The target was a DUF1990 domain-containing protein from Geobacteraceae: MPEPRQHDLEISCQQILLPDASVYSVQWIDLPVSAAWQASPAFLLARYFKVVRRLTLGVVSPVMTPESVQFRVAGTRLALLAFSAPRFETAESAGAVHLGISGGILVQPGECDCGMFSILAAPGDGGVRVTVRLSDYCPLLLGSRNPSRLRKLCYGLTQSFFHKVVTVRYLASLYRELTGAKPHVAVKKVQVRQGADI

The starting design was an 88-residue minibinder: DEEDFDEDDEDDDSLYLLFQLGLILQFITGKDNEKTLRKVPEEAKAMDDAIESNRPDLVAILELMYRQTTNPKVKKVLALMIDAVRRR

Modelled complex:
Amino acid sequence: MPEPRQHDLEISCQQILLPDASVYSVQWIDLPVSAAWQASPAFLLARYFKVVRRLTLGVVSPVMTPESVQFRVAGTRLALLAFSAPRFETAESAGAVHLGISGGILVQPGECDCGMFSILAAPGDGGVRVTVRLSDYCPLLLGSRNPSRLRKLCYGLTQSFFHKVVTVRYLASLYRELTGAKPHVAVKKVQVRQGADI
Amino acid sequence: DEEDFDEDDEDDDSLYLLFQLGLILQFITGKDNEKTLRKVPEEAKAMDDAIESNRPDLVAILELMYRQTTNPKVKKVLALMIDAVRRR
């Protein structure tokens, strides 16, 4: 087989804990212009849900209603994460969907601002950049705005890693679906913001 | 720094993700229990080491977590995880 698509796909990744004990995570890929026309925010969100269901072997089931999105444990109404209704933004050459974190058993109740989970498609040199961003998230595992070293370690080894793997697999599967290529996937650490790596 | 995320390796990622979810749920239900909190780093490292050396027996690990957990909602989720891993 000719190998015109033997290039590595680089997925950029940063996951940090900010001084206020909130989590910031960002991952992105760059898609060629030929693939960009399919990357609407609604499509991107639907594919994210599909990957969550697939990677968790059906144990985590995203459910969307007009008022909310919940990542439920399958066969139950137990929400691991709950979000506000998706808010879609469409600018001239860019799009986004935003889910405000509103609850779930993984979220610190009552003590923090709601986090925001976003998927963005923005123009870049040579194509479209698809970005998954999690900002201002206050996980229950950290316990407070002043988490202990032990809690930070636990979050980093479990939930932070969980999010990274899901998101990397999501971005890689988008690339394969939209381009038809099966590149070698490499994760590259980047520094978008200052903070403690987790 | 480089990690291989080819589609052929996805089954290992799924098993590890379910293990991580089990650890998170155990920790959340024992948040007032320092013993449970201290186990999370140890179990995460043991799983990471097992993946590097050989395929872990994830069912056995999840069954141990199931026996140790007293919260009925967490036990139900662990049972669902065990069933899902066995059916894959």
């Amino acid at each position: 087989m000719p190998e015109p698509r033997q290039h590595d796909l680089e997925i950029s990744c940063q996951q940090i804990l900010l001084p206020d004990a909130s989590v910031y995570s960002v991952q992105w890929i760059d898609l060629p212009v030929s693939a960009a026309w399919q990357a609407s925010p609604a499509f991107l969100l639907a594919r994210y849900f599909k990957v969550v269901r697939r990677l968790t072997l059906g144990v985590v089931s995203p459910v969307m209603t007009p008022e909310s999105v919940q990542f439920r444990v399958a066969g139950t109404r137990l929400a691991l994460l709950a979000f506000s209704a998706p808010r879609f933004e469409t600018a001239e050459s860019a799009g986004a969907v935003h889910l405000g974190i509103s609850g779930g058993i993984l979220v610190q109740p009552g003590e923090c601002d709601c986090g925001m989970f976003s998927i963005l498609a923005a123009p870049g040199d040579g194509g479209v950049r698809v970005t998954v961003r999690l900002s201002d998230y206050c996980p229950l595992l950290l316990g407070s705005r002043n988490p202990s070293r032990l809690r930070k370690l636990c979050y980093g080894l479990t939930q932070s890693f969980f999010h990274k793997v899901v998101t990397v697999r999501y971005l890689a599967s988008l690339y394969r679906e939209l381009t038809g290529a099966k590149p070698h996937v490499a994760v590259k650490k980047v520094q978008v913001r200052q903070g403690a790596d987790i | 720094d480089e990690e291989d995320f080819d589609e052929d390796d996805e089954d290992d990622d799924s098993l590890y993700l379910l293990f991580q979810l089990g650890l998170i749920l155990q920790f959340i239900t024992g948040k007032d229990n320092e013993k449970t909190l201290r186990k999370v780093p140890e179990e995460a490292k043991a799983m990471d080491d097992a993946i590097e050396s050989n395929r872990p027996d994830l069912v056995a690990i999840l069954e141990l977590m199931y026996r140790q957990t007293t919260n009925p909602k967490v036990k139900k989720v662990l049972a669902l995880m065990i069933d899902a891993v066995r059916r894959r």

The site was largely hydrophobic, formed by target residues Leu55 to Val59 and by helical surfaces running from Leu150 to Arg169, with a strand around Val185 at one edge. The binder laid its first helix across this surface, with further contacts from a short N-terminal strand and its second and fourth helices. All structures and outcomes described here were predicted computationally, and none was tested by experiment. Each mutant was compared with its parent, the best design up to that point.

Serine in place of Ala44, in the binder's second helix, was predicted to be deleterious. The alanine had rested against target Leu157, whereas the mutant could not be docked with confidence. A hydroxyl group was probably ill suited to this nonpolar contact.

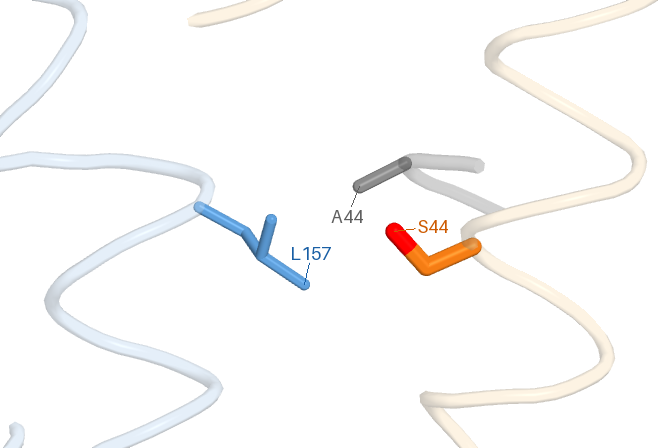
Serine in place of Ala44 near target Leu157, overlaid on the parent's pose, with the old side chain gray, the new one orange and target residues blue. Throughout, dashed lines are the polar contacts of just the one model drawn; the text follows the consensus of the predictions, so the two can differ.

With leucine in place of Lys73, in the fourth helix, predicted binding was stronger. The lysine had no lasting partner, but the leucine met target Leu78. This added hydrophobic contact plausibly outweighed the loss of another, between binder Leu23 and target Thr158. The mutant became the parent.

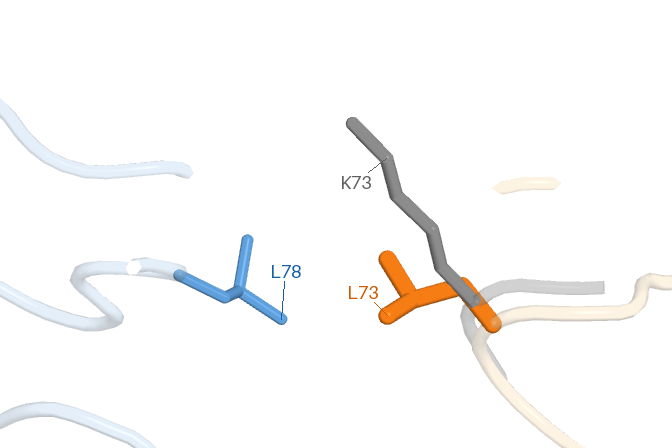
Leucine in place of Lys73, with target Leu78.

Proline in place of Val77 lowered the predicted affinity. Like the valine, it touched target Val73, but binder Leu73 lost hold of target Leu78, while binder Leu23 regained target Thr158. Proline lacks the amide hydrogen needed within a helix and may have distorted this one.

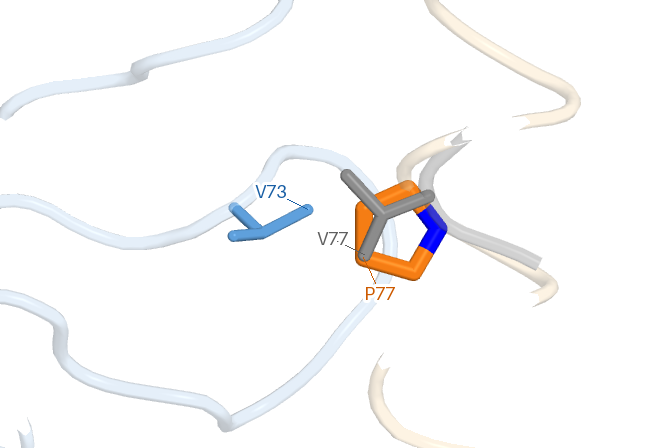
Proline in place of Val77, with target Val73.

A mutant with serine in place of Asp13 and phenylalanine in place of Arg38 was predicted to bind more weakly. Asp13 had lain against target Val165 and formed a salt bridge with target Arg169; serine offered only a hydrogen bond to the arginine. Arg38 had touched target Leu150, whereas phenylalanine found no steady partner. Binder Phe5 also lost part of its packing. Either substitution could have been responsible.

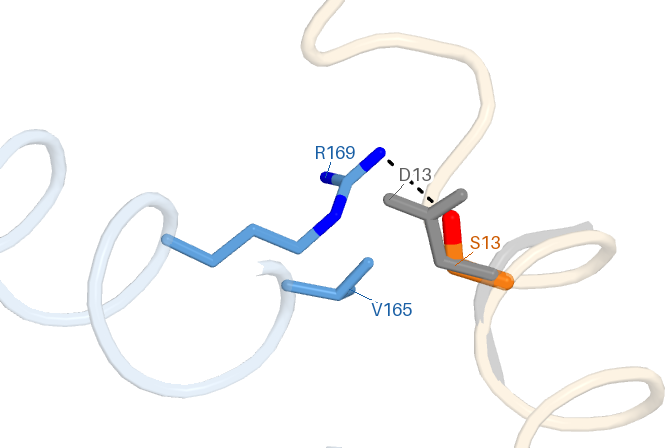
Serine in place of Asp13, with target Val165 and Arg169.

Glutamate in place of Asp1, together with proline in place of Val85, made predicted binding much weaker, and no reliable complex emerged. Asp1 had only grazed target residues Val187 to Lys189, and Val85 target Leu57, so lost contacts explained little. Disruption of the fourth helix by proline was a plausible but unproven cause.

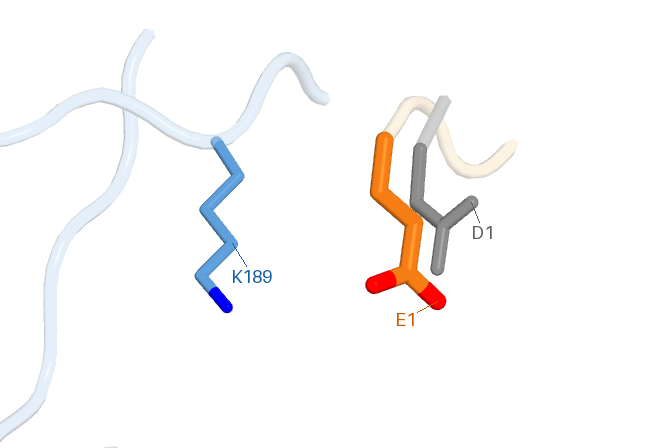
Glutamate in place of Asp1, with target Lys189.

Predicted affinity was lower with aspartate in place of Phe5 and valine in place of Leu37. The phenylalanine had nestled among target Val165, Val168, Arg169, Val185 and Val187, its backbone hydrogen-bonded to Val185. Aspartate kept none of this, and binder Glu3 lost both its backbone pairing with target Val187 and its salt bridge to target Lys164. Valine retained target Leu150 but, unlike Leu37, missed Arg151 and Cys154. Both substitutions removed nonpolar bulk, and their effects could not be separated.

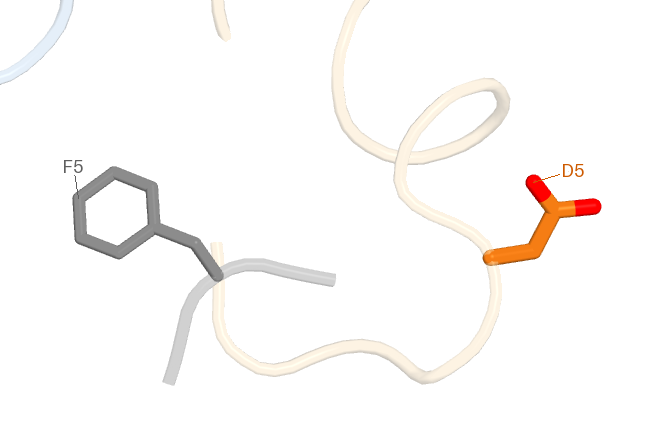
Aspartate in place of Phe5, with the parent overlaid on the mutant's pose and no target residue close enough to be drawn.

The mutant with threonine in place of Leu18 and isoleucine in place of Val85 was predicted to bind much more tightly. Leu18, in the first helix, had pressed against target Thr56, Leu57 and Val59. Threonine kept the Leu57 contact and hydrogen-bonded to the backbone of Thr56, while binder Leu17 gained target Phe161 and binder Leu21 gained target Val59. Isoleucine made no steady contact where valine had brushed target Leu57. The contacts suggested that a smaller, polar residue at position 18 seated the helix better, although the pair could not establish this. Both substitutions were carried forward.

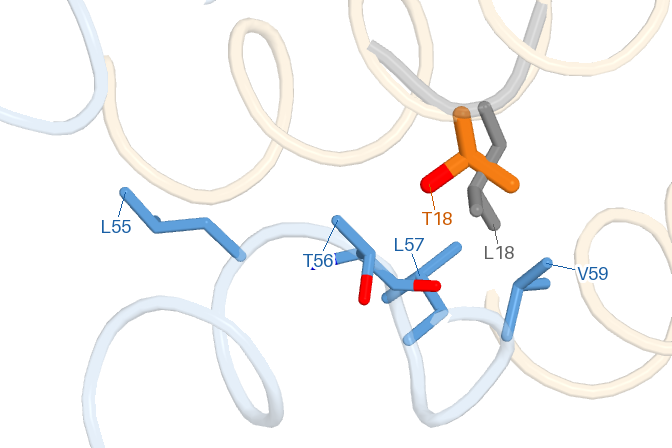
Threonine in place of Leu18, with target Leu55, Thr56, Leu57 and Val59.

Tyrosine in place of Asp4, in the binder's strand, was predicted to be neutral. The aspartate had touched and hydrogen-bonded to target His184, and the tyrosine leaned on target Ala186 instead. One edge contact apparently compensated for the other, and the parent was retained.

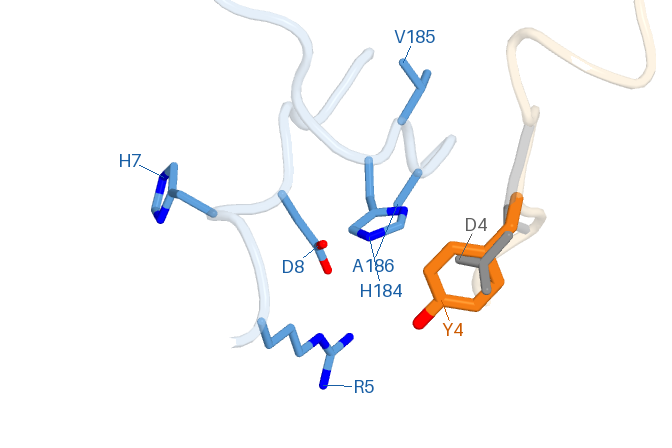
Tyrosine in place of Asp4, with target residues including His184, Val185 and Ala186.

Glutamate in place of Leu25, in the first helix, was predicted to be strongly deleterious. The leucine had made only glancing contact with target Leu80 and Ile105, yet the mutant had no dependable binding pose. A carboxylate in these nonpolar surroundings would probably have shed water without finding a compensating partner.

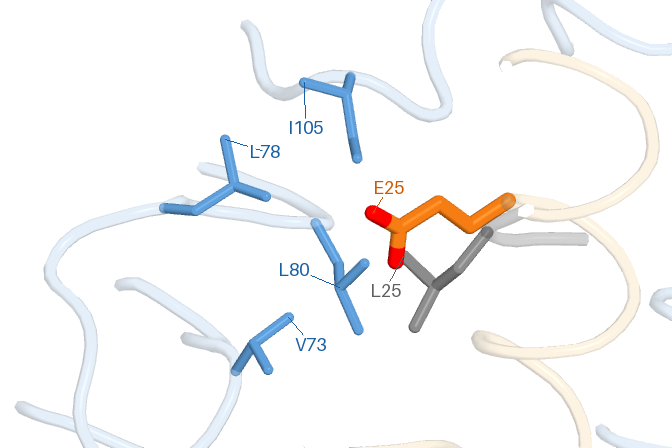
Glutamate in place of Leu25, overlaid on the parent's pose, with target Val73, Leu78, Leu80 and Ile105.

Alanine in place of both Ser14 and Ile28 raised the predicted affinity. Ala14 gave up the serine's hydrogen bond to the backbone of target Leu55 but still lay against Leu55 and Leu57. Ala28 only skimmed target Ile105 and Leu140, which the isoleucine had contacted firmly. Elsewhere, binder Leu17, Ile24 and Leu25 gained target Leu55, Leu106 and Leu80, respectively. Smaller, helix-favoring residues may have let the first helix settle, though neither could be credited alone. This mutant became the parent.

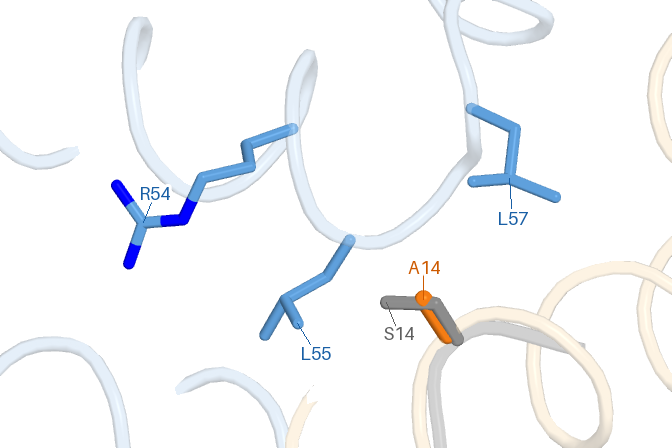
Alanine in place of Ser14, with target Arg54, Leu55 and Leu57.

With leucine in place of Thr18, restoring the original residue, predicted affinity was much lower. Leucine reached target Val59 but could not reproduce the threonine's hydrogen bonds to the backbone of target Leu55 and Thr56, and binder Leu21 lost target Thr56 and Val59. This reversal isolated the value of threonine, which probably satisfied the target's backbone while leaving room for Leu21.

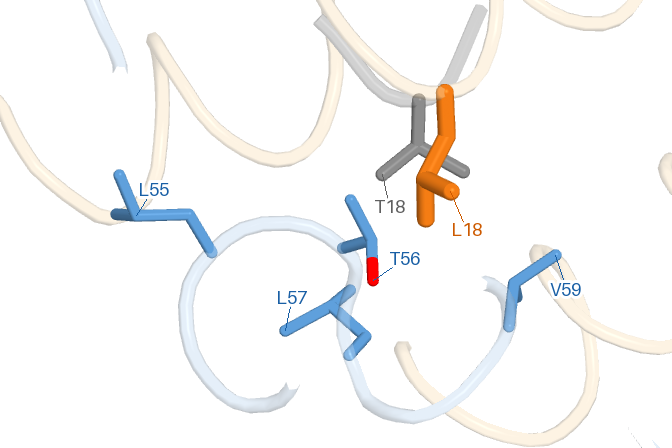
Leucine in place of Thr18, with target Leu55, Thr56, Leu57 and Val59.

Methionine in place of Val40, in the second helix, greatly weakened predicted binding. Valine had sat against target Cys154, whereas methionine formed no persistent contact. The longer side chain may not have fitted, but this one lost contact hardly explained the size of the effect.

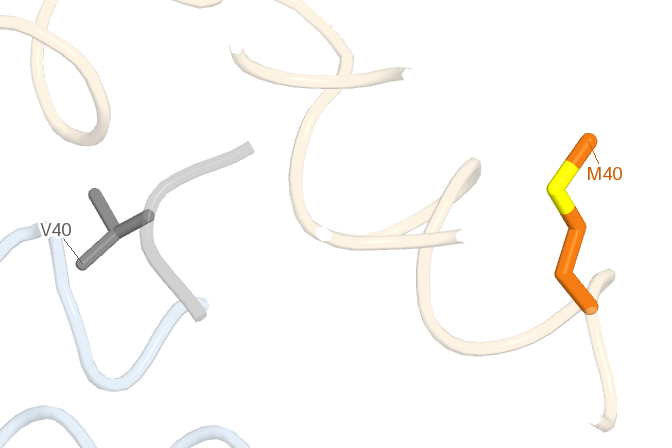
Methionine in place of Val40, with the parent overlaid on the mutant's pose and no target residue near enough to be shown.

Phenylalanine in place of Leu15, combined with asparagine in place of Leu17, was predicted to be highly deleterious, and the mutant's placement was uncertain. Leu15 had scarcely reached target Leu57, but Leu17 had been enclosed by target Leu55, Phe161, Phe162 and Val165. A polar amide in that hydrophobic pocket was the likelier cause, though it was not tested separately.

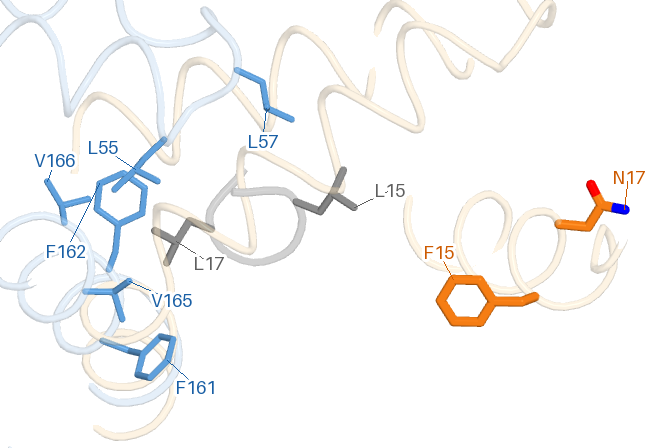
Phenylalanine in place of Leu15 and asparagine in place of Leu17, overlaid on the parent's pose, with target Leu55, Leu57, Phe161, Phe162, Val165 and Val166.

A mutant with asparagine in place of Leu21 and glutamine in place of Arg38 was predicted to bind far more weakly. It could not be positioned reliably. Leu21 had covered target Thr56 and Val59, while Arg38 had only a marginal contact with target Leu150, so the loss of nonpolar surface at position 21 seemed the more probable explanation.

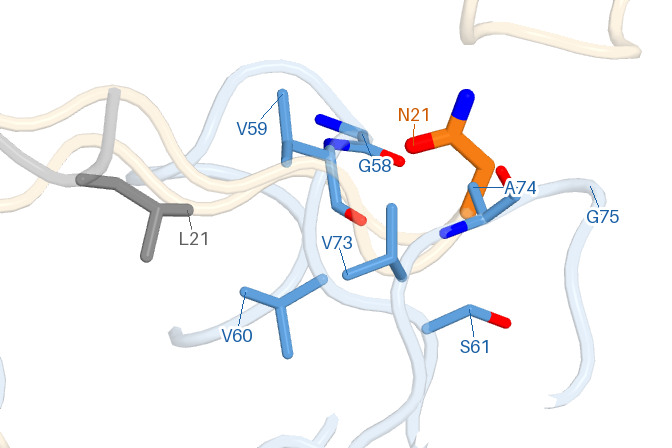
Asparagine in place of Leu21, overlaid on the parent's pose, with target residues including Val59, Val60 and Val73.

Predicted binding was much weaker with valine in place of Ala14 and leucine in place of Thr18. Valine kept the alanine's contacts with target Leu55 and Leu57. Leucine again forfeited the hydrogen bonds to the target's backbone, and binder Leu17, Leu21 and Leu25 each lost some packing. Because Leu18 alone had caused a large predicted loss, little could be concluded about valine.

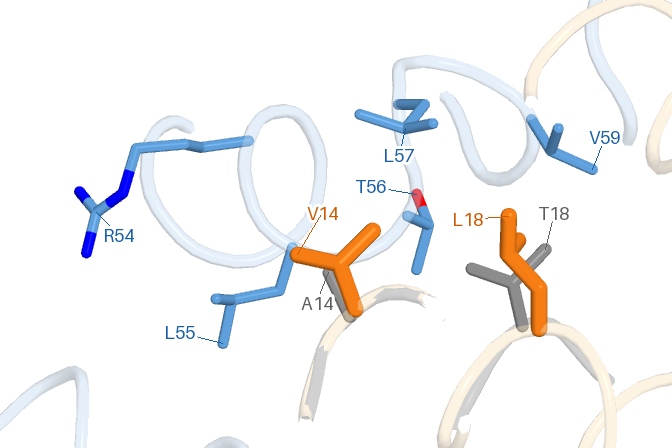
Valine in place of Ala14 and leucine in place of Thr18, with target Arg54, Leu55, Thr56, Leu57 and Val59.

Phenylalanine in place of both Leu17 and Leu21 sharply lowered the predicted affinity, leaving no credible bound arrangement. The leucines had fitted between target Leu55, Thr56 and Val59 on one side and Phe161, Phe162 and Val165 on the other. Hydrophobicity was preserved, so one or both rings were probably too bulky or rigid for the space.

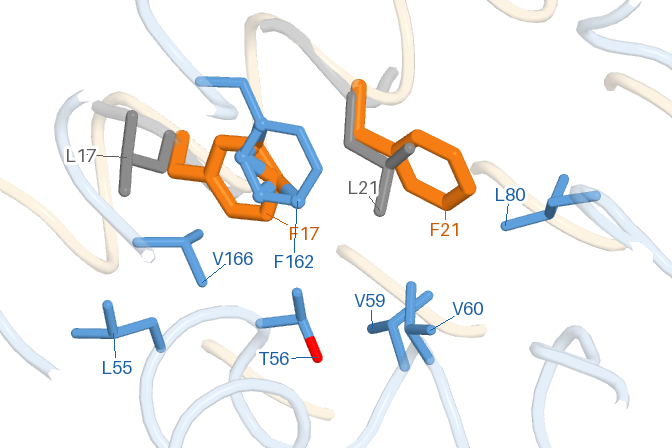
Phenylalanine in place of Leu17 and Leu21, with target Leu55, Thr56, Val59, Val60, Leu80, Phe162 and Val166.

The best design carried Ala14, Thr18, Ala28, Leu73 and Ile85. Its interface was modelled with confidence, and it was predicted to bind much more tightly than the starting design: DEEDFDEDDEDDDALYLTFQLGLILQFATGKDNEKTLRKVPEEAKAMDDAIESNRPDLVAILELMYRQTTNPLVKKVLALMIDAIRRR

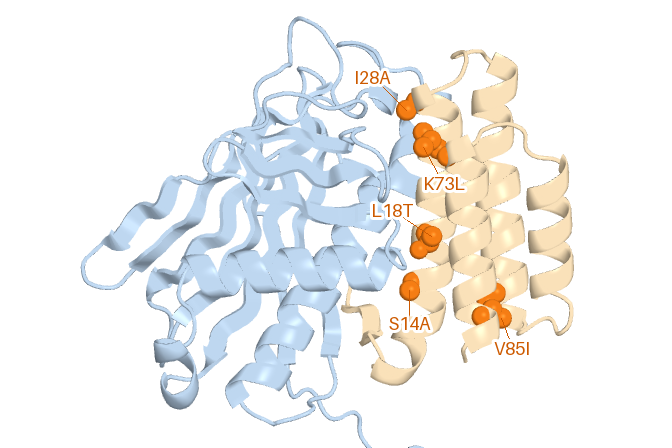
The final complex, with the target pale blue, the binder pale orange and side chains that differ from the start shown as orange spheres.

Overall, the predictions favored a closely fitting, nonpolar face on the binder's first helix, with leucine at positions 17, 21 and 25 and threonine at position 18 to hydrogen-bond to the backbone of target Leu55 and Thr56. Alanines at positions 14 and 28 were favored as a pair. In the second helix, the preferred residues were leucine at 37, valine at 40 and alanine at 44, facing the target from Leu150 to Leu157. At the edge, the favored design kept Phe5 among the target's valines and Asp13 paired with target Arg169, although these, like Leu37, were changed only in double mutants. Leucine was preferred to lysine at binder position 73, while position 4 accepted either aspartate or tyrosine. The predictions argued against polar or charged residues at the nonpolar contacts, extra bulk at position 18 or 40, paired aromatic rings at 17 and 21, and proline in the fourth helix.